The target is a two-component response regulator from Rhodospirillales, possibly just one domain of it: MAGPARIMVIEDEPLIAMGIQMMLEGLGHEVPAVVDCAADAVAAAARERFDLVLADVRLKGDEDGIHAVERILALQPVAVLFLTGNPDELRLRGFDHMPVLAKPFVPASLERALKRLLAPI

The starting design is a 63-residue minibinder: MSRAERKERFLEIAEEQGLDPREFFRSLGMSEEEVEALLDRIFSIFDPEFAVKLLLRVMRAAQ

Predicted complex (target, then binder):
């Protein structure tokens, strides 16, 4: 099992971001960036390396989580996990190949998704 | 379990522990409409038992 991952969380509701951060830290990971918009996510990805980006698909503003992830991937290779209450959003945007965690979720579901994405082969 | 059912379960658990989430958020200056929107958003994502843990963390941070 690899050591702690460095995870960026992209979520625009502060209480929800805190809850996600609590789950991730409870699983032994680090959350060096919690951002609420695509611009700040891209700025964080330009400054430091991450092992995973956990991105809510819907964000306030002109750019959503898919836009943010596209821009981050142009800056660094990183695993991505999308959060969505409607997986068809990803399919309609041509992103149905990306890993997704359906809302609502429990800590165990998040843990399983992270193990798959961060496991050495 | 639906979002409405998760919200009701959360409120039941909070009440059993002597907590009043609506009153807490109102005391922070939120309108009734803002509180209900927040609760609805939380239960679009989290299960009720985790949401109680999150509430307790938030309440402790506000002290």
């Amino acid at each position: 099992m690899a050591g702690p991952a460095r995870i960026m969380v992209i979520e625009d509701e502060p209480l929800i971001a805190m809850g996600i951060q609590m789950m991730l830290e409870g699983l032994g990971h680090e959350v060096p960036a919690v951002v609420d918009c695509a611009a700040d996510a891209v700025a964080a990805a330009a400054r430091e390396r991450f092992d995973l980006v956990l991105a809510d698909v819907r964000l306030k503003g002109d750019e959503d989580g898919i836009h943010a992830v596209e821009r981050i991937l142009a800056l660094q290779p990183v695993a991505v996990l999308f959060l969505t209450g409607n997986p068809d959003e990803l399919r309609l945007r041509g992103f149905d190949h990306m890993p997704v965690l359906a809302k609502p979720f429990v800590p165990a579901s998040l843990e399983r998704a992270l193990k798959r994405l961060l496991a050495p082969i | 379990m639906s979002r409405a059912e998760r919200k009701e379960r959360f409120l039941e658990i909070a009440e059993e522990q002597g907590l009043d989430p609506r009153e807490f958020f109102r005391s922070l200056g939120m309108s009734e409409e803002e509180v209900e929107a927040l609760l609805d958003r939380i239960f679009s994502i989290f299960d009720p038992e985790f949401a109680v843990k999150l509430l307790l963390r938030v309440m402790r941070a506000a002290q």

The site centers on a greasy target helix bearing L15, I16, M18, G19, I20, M22 and M23. Beside it lie the target's acidic E11, D12, E13 and D56, and a mostly loop segment from K103 to P107. All structures and binding effects here come from computation, not measurement. Each round mutates the best design so far, called the parent, and residues are the binder's unless assigned to the target.

Round 1 tries D47E/F50L/R57K. Loop residue D47 touches target V106, while in helix 4, F50 covers target G19, M22 and M23, and R57 meets target M22. Placed in the parent, these mutations shift predicted binding unfavorably. No reliable pose emerges, though leucine may be too small to replace the ring.

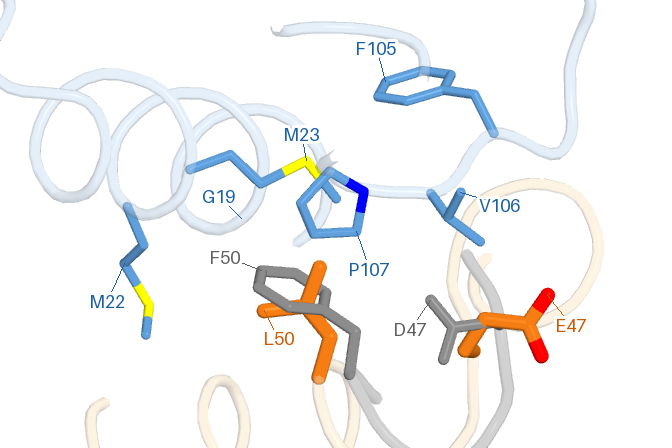
F50L and D47E, with old side chains in gray and new in orange, beside target G19, M22, M23 and V106 in blue. Throughout, dashed lines are the polar contacts of just the one model drawn; the text counts only contacts that most of the models share.

Round 2 tests R41F/S44L/R57K. In helix 3, R41 forms salt bridges with target E11, D12 and D56, and S44 grazes target K103 and P104. The variant's computed affinity decreases. Its placement is uncertain, but phenylalanine cannot pair with acids, a plausible cost.

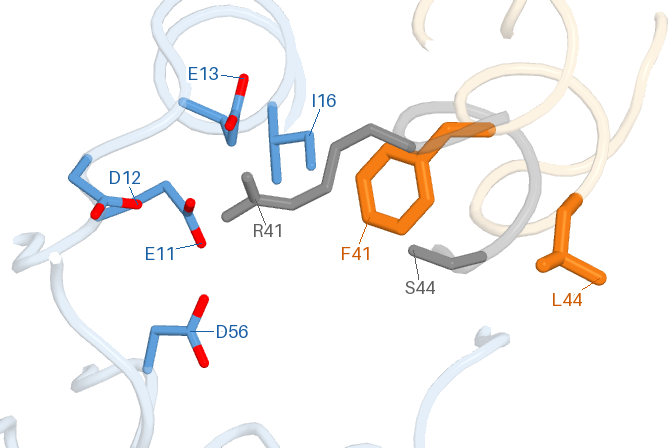
R41F and S44L with target E11, D12, E13, I16 and D56.

Round 3 brings S44T/I45T/F50W. Next to S44, I45 rests against target I16, K103 and F105, while F50 lies on the target helix. In silico, affinity improves greatly, and this becomes the parent. T45 keeps the backbone hydrogen bond to target F105, a residue that F46 and D47 now also engage. W50 trades target M22 for P107. Its broader ring may better fill the space over target G19, which has no side chain, but the three mutations share the credit.

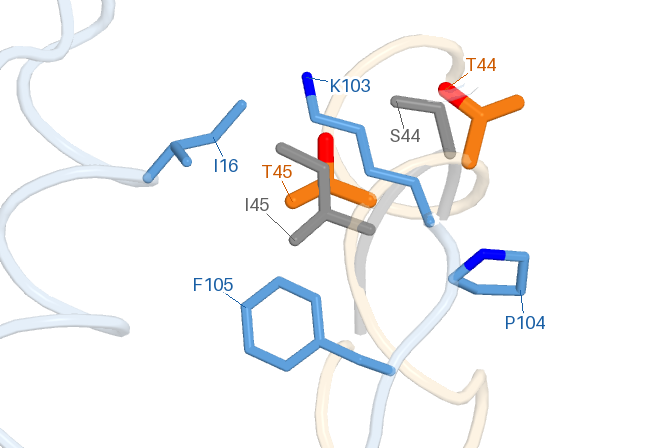
I45T and S44T with target I16, K103, P104 and F105.

Round 4 makes L56R/R60E, at helix 4 positions with no lasting target contact. The pair shifts modelled binding favorably and is kept. Neither new side chain engages the target, yet R6 regains target P104, F25 meets target L15, and W50 hydrogen-bonds to the backbone of target G19. R56 and E60, about a turn apart, might pair up and steady the helix.

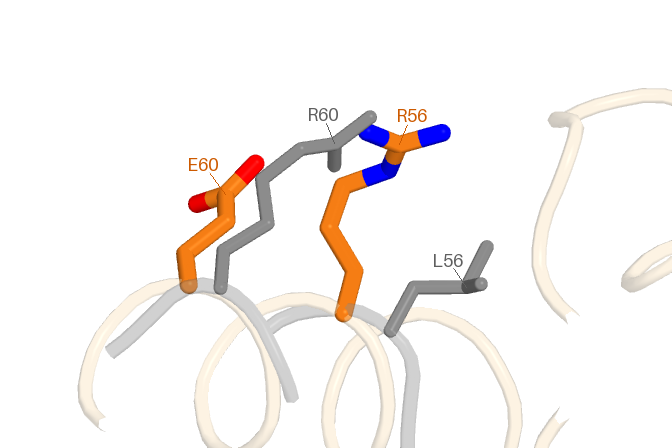
L56R and R60E, with no target residue close enough to draw.

Round 5 tries L38I/I42V/R57K. In helix 3, L38 touches target E13 and L15, and I42 shares that leucine; R57 lies against target M22. Predicted affinity is maintained, and the parent stays. V42 adds target E13 and I16 and K57 adds target M18, but W50 loses its hydrogen bond and R41 swaps target E11 for E13. The gains and losses may cancel.

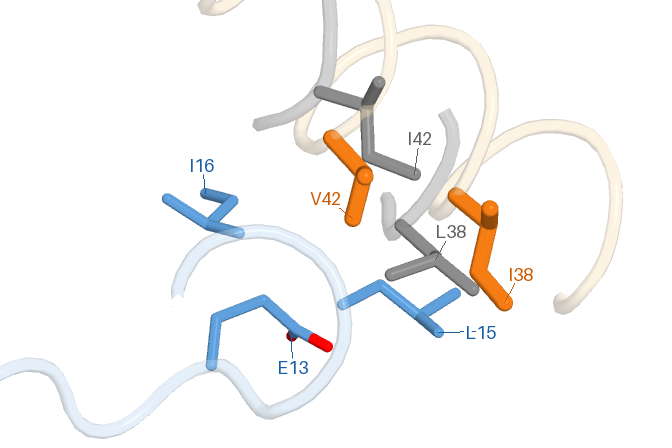
I42V and L38I with target E13, L15 and I16.

Round 6 tests T45A/F46Q. T45 sits against target I16 and F105, and loop residue F46 nestles among target I16, G19, I20, M23 and F105. In silico, affinity falls far below the parent's. The variant has no dependable pose. Putting a polar amide in so greasy a spot, while trimming its neighbor, probably removes an anchor.

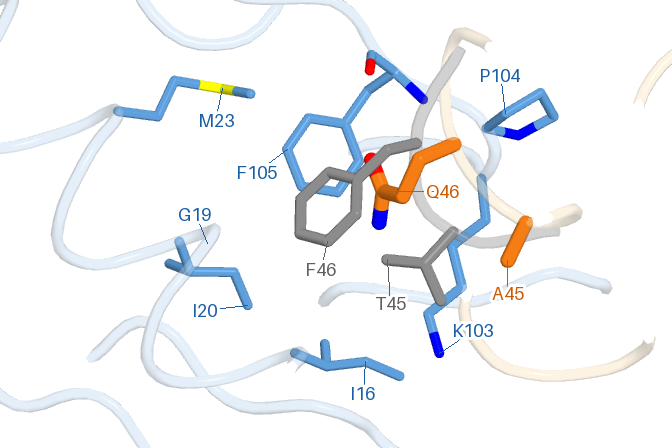
F46Q and T45A laid onto the parent's pose, with target I16, G19, I20, M23 and F105.

Round 7 combines L38V/T45Y/W50F, changing residues that touch target L15, F105 and P107, respectively. Together they shift predicted binding sharply for the worse. Y45 hydrogen-bonds to target E11, D56 and K103, but R41 loses its bridge to target D12, V38 only brushes target L15, and F50 lacks tryptophan's hydrogen bond and its reach to target P107. The new polar bonds apparently cannot repay those losses.

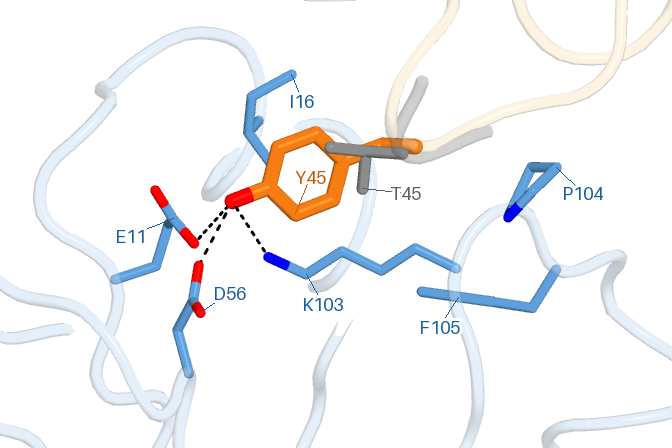
T45Y with target E11, I16, D56, K103 and F105.

Round 8 makes R41L/L54H. R41 pairs with the target's acids, though close to the like charge of target K60, and L54 in helix 4 covers target M18 and G19. Computed affinity decreases steeply. L41 touches target E13 and I16 but forms no salt bridges. H54 hydrogen-bonds to the target backbone at L15 and G19, while W50 loses its own bond there. Leaving the acids unpartnered is a likely cost, and histidine may also compete with tryptophan.

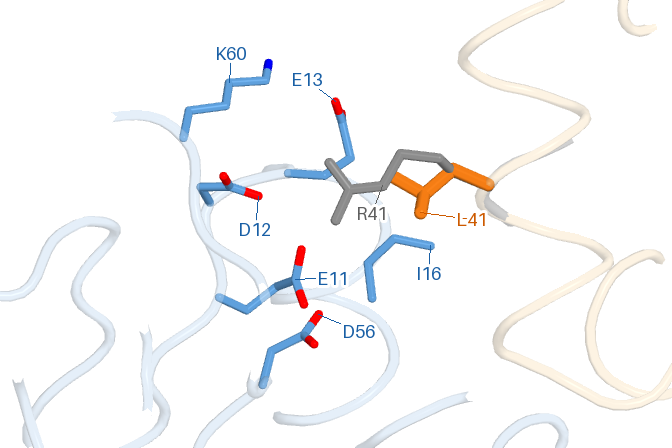
R41L with target E11, D12, E13, I16, D56 and K60.

Round 9 tries L11F/E32A/M59I in helices 1, 3 and 4, where none of the three holds a target contact. In silico, affinity improves over the parent, and the set carries forward. The contacts are unchanged and do not explain the gain.

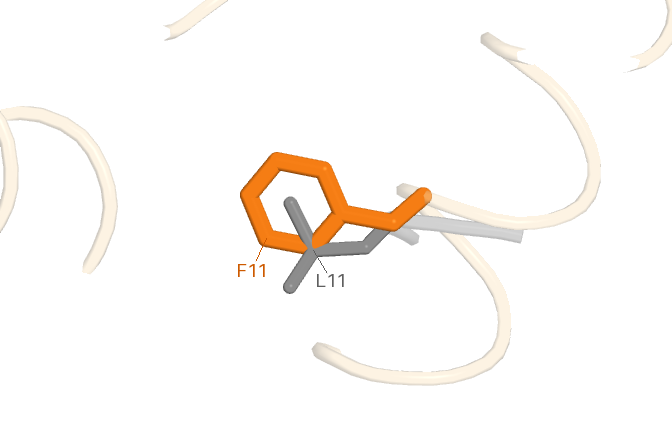
L11F, with no target residue in drawing range.

Round 10 tests E8D/Q17E/A61L, two positions in helix 1 and one near the end of helix 4, none in regular contact with the target. The mutations shift modelled binding favorably and join the parent. L61 now reaches target M18, plausibly extending the hydrophobic interface, although the other two may contribute.

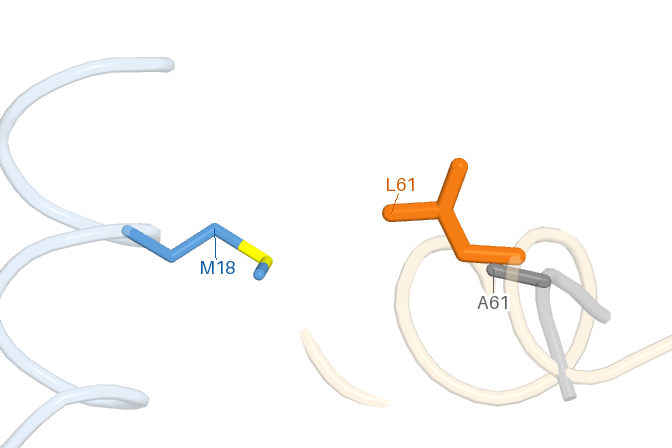
A61L with target M18.

Round 11 brings T45Q/W50I/L54N. T45 touches target I16 and F105, W50 spans target G19, M22, M23 and P107, and L54 covers target M18 and G19. Predicted affinity drops a long way. No trustworthy pose is found, but losing the large ring and making position 54 polar would be expected to suit the greasy helix poorly.

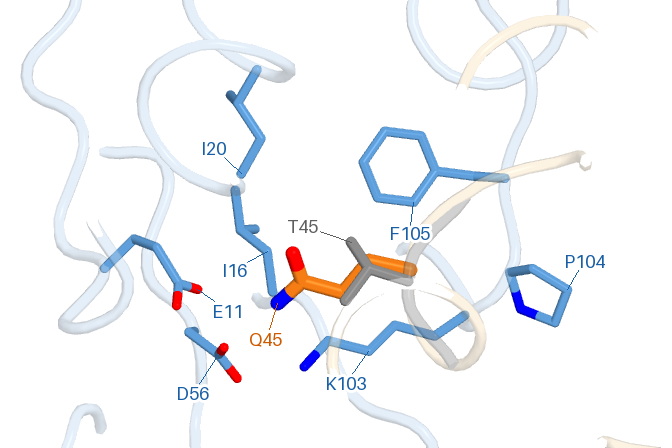
T45Q laid onto the parent's pose, with target E11, I16, D56, K103 and F105.

Round 12 makes I13L/L55M, in helices 1 and 4 and outside the interface. In silico, affinity is on par with the parent, which is retained. Neither new residue engages the target. R41 loses its bridge to target D56, hinting that this particular pairing is dispensable.

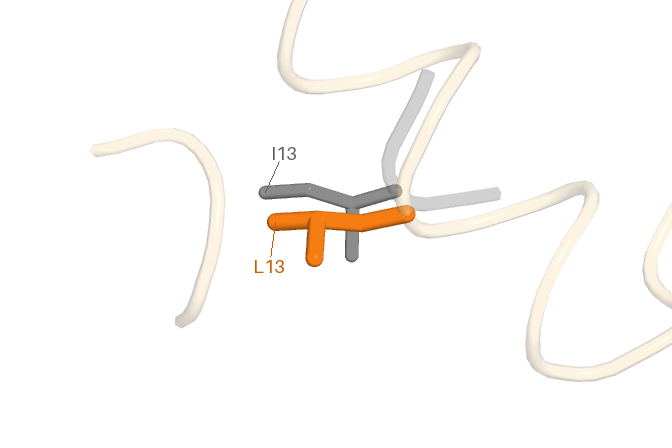
I13L, with no target residue near enough to show.

Round 13 pairs R6F/W50F. R6 in helix 1 leans on target P104, and W50 hydrogen-bonds to target G19. In the parent, the pair has a strongly unfavorable effect on predicted binding. F6 still touches target P104, while F50 gives up the hydrogen bond and target P107. Phenylalanine's smaller ring, with no NH to donate, may be responsible, though losing the arginine could matter too.

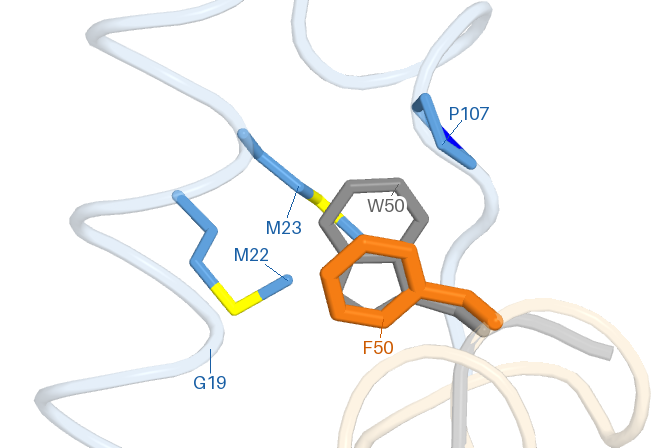
W50F with target G19, M22, M23 and P107.

Round 14 tries D40S/D47S/L55M. D47 touches target V106, whereas D40 in helix 3 and L55 have no stable partner on the target. Computed affinity increases, giving a new parent. S47 only skims target P104, F105 and V106, so contacts offer little explanation. Shedding two negative charges may help against a partly acidic site.

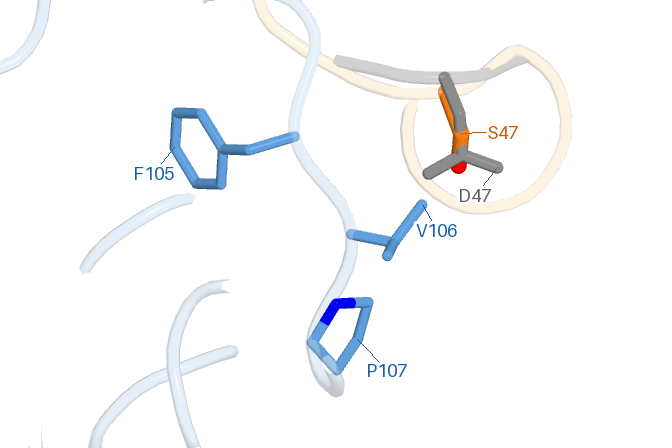
D47S with target F105, V106 and P107.

Round 15 tests I13L/E36D, at positions in helices 1 and 3 that lie off the interface. In silico, affinity roughly matches the parent's, and the pair is not kept. Both swaps preserve side-chain chemistry and add no contact, which probably explains why little changes.

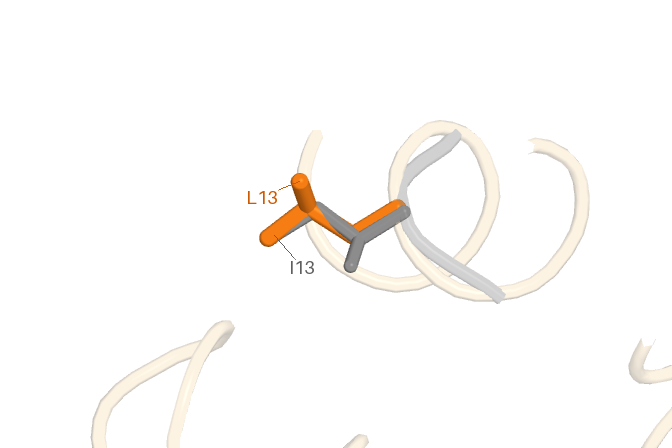
I13L, with no target residue close enough to appear.

Round 16 combines R3E/L28Q/W50F. R3 and L28, in helices 1 and 2, make no persistent target contact, while W50 lies across the target helix. The set shifts modelled binding unfavorably. K53 picks up target M22, but F50 again lacks the hydrogen bond and target P107. Three setbacks sharing W50F point toward a preference for tryptophan, although none tests it alone.

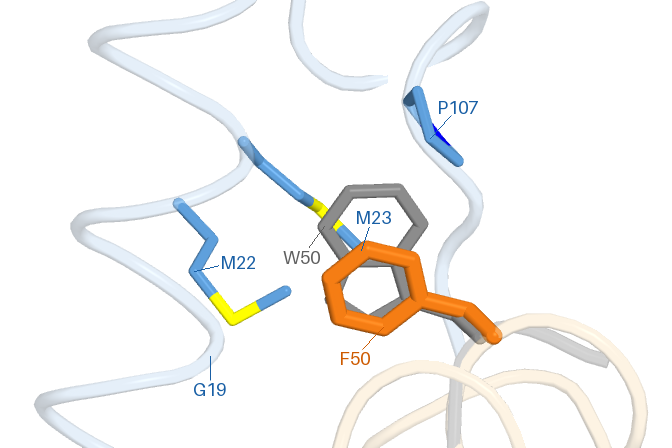
W50F beside target G19, M22, M23 and P107.

Round 17 makes S2N/E23A/V35I, near the N-terminus and in helices 2 and 3, all outside the interface. Predicted affinity is maintained, so the parent stands. The new residues also stay out of the interface, suggesting tolerant positions.

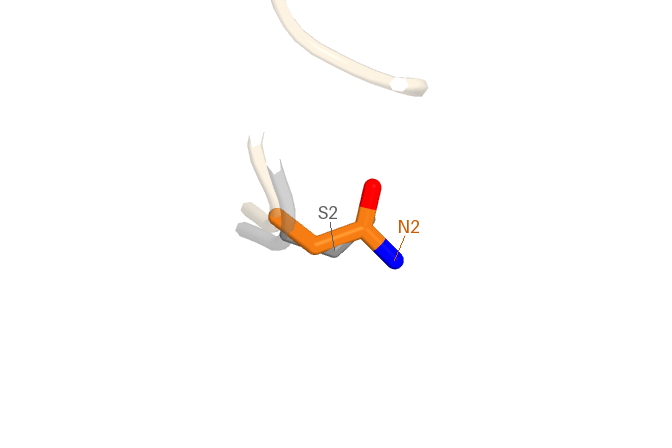
S2N, with no target residue near enough to draw.

The best design is the one from round 14, predicted to bind far better than the start. It carries E8D/L11F/Q17E/E32A/D40S/S44T/I45T/D47S/F50W/L55M/L56R/M59I/R60E/A61L.

Its sequence is: MSRAERKDRFFEIAEEEGLDPREFFRSLGMSAEEVEALLSRIFTTFSPEWAVKLMRRVIELAQ

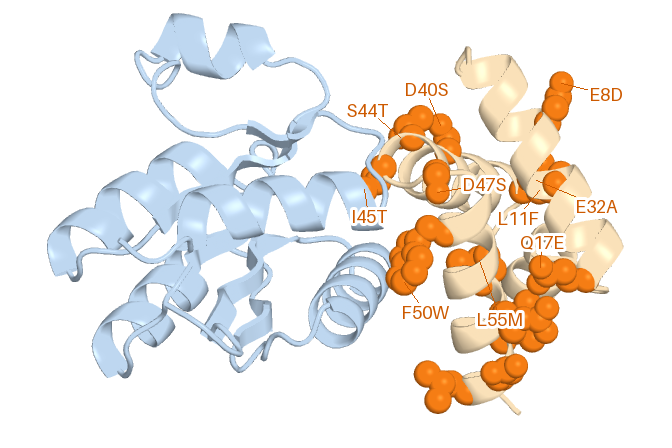
The whole final complex, with the target in pale blue, the binder in pale orange and side chains that differ from the start as orange spheres.

Against this target, the predictions favor a hydrophobic face built around two aromatic residues. F46 sits among target I16, I20, M23 and F105, and W50 hydrogen-bonds to the backbone of target G19 while reaching target P107. Around them, nonpolar F25, L38, I42 and V58 cover target L15, L54 and L61 cover target M18, and the long side chain of R57 rests on target M22. They also favor a positive R41 facing target E11 and D12, and a compact threonine at 45 whose backbone pairs with target F105. Changes away from the interface can help too.

Because the mutations came in groups, each single-position preference is an inference. With that caveat, the predictions argue against smaller side chains at 50, polar ones at 46 or 54, hydrophobic replacements for R41, and alanine, glutamine or tyrosine at 45, even where a swap offers new hydrogen bonds.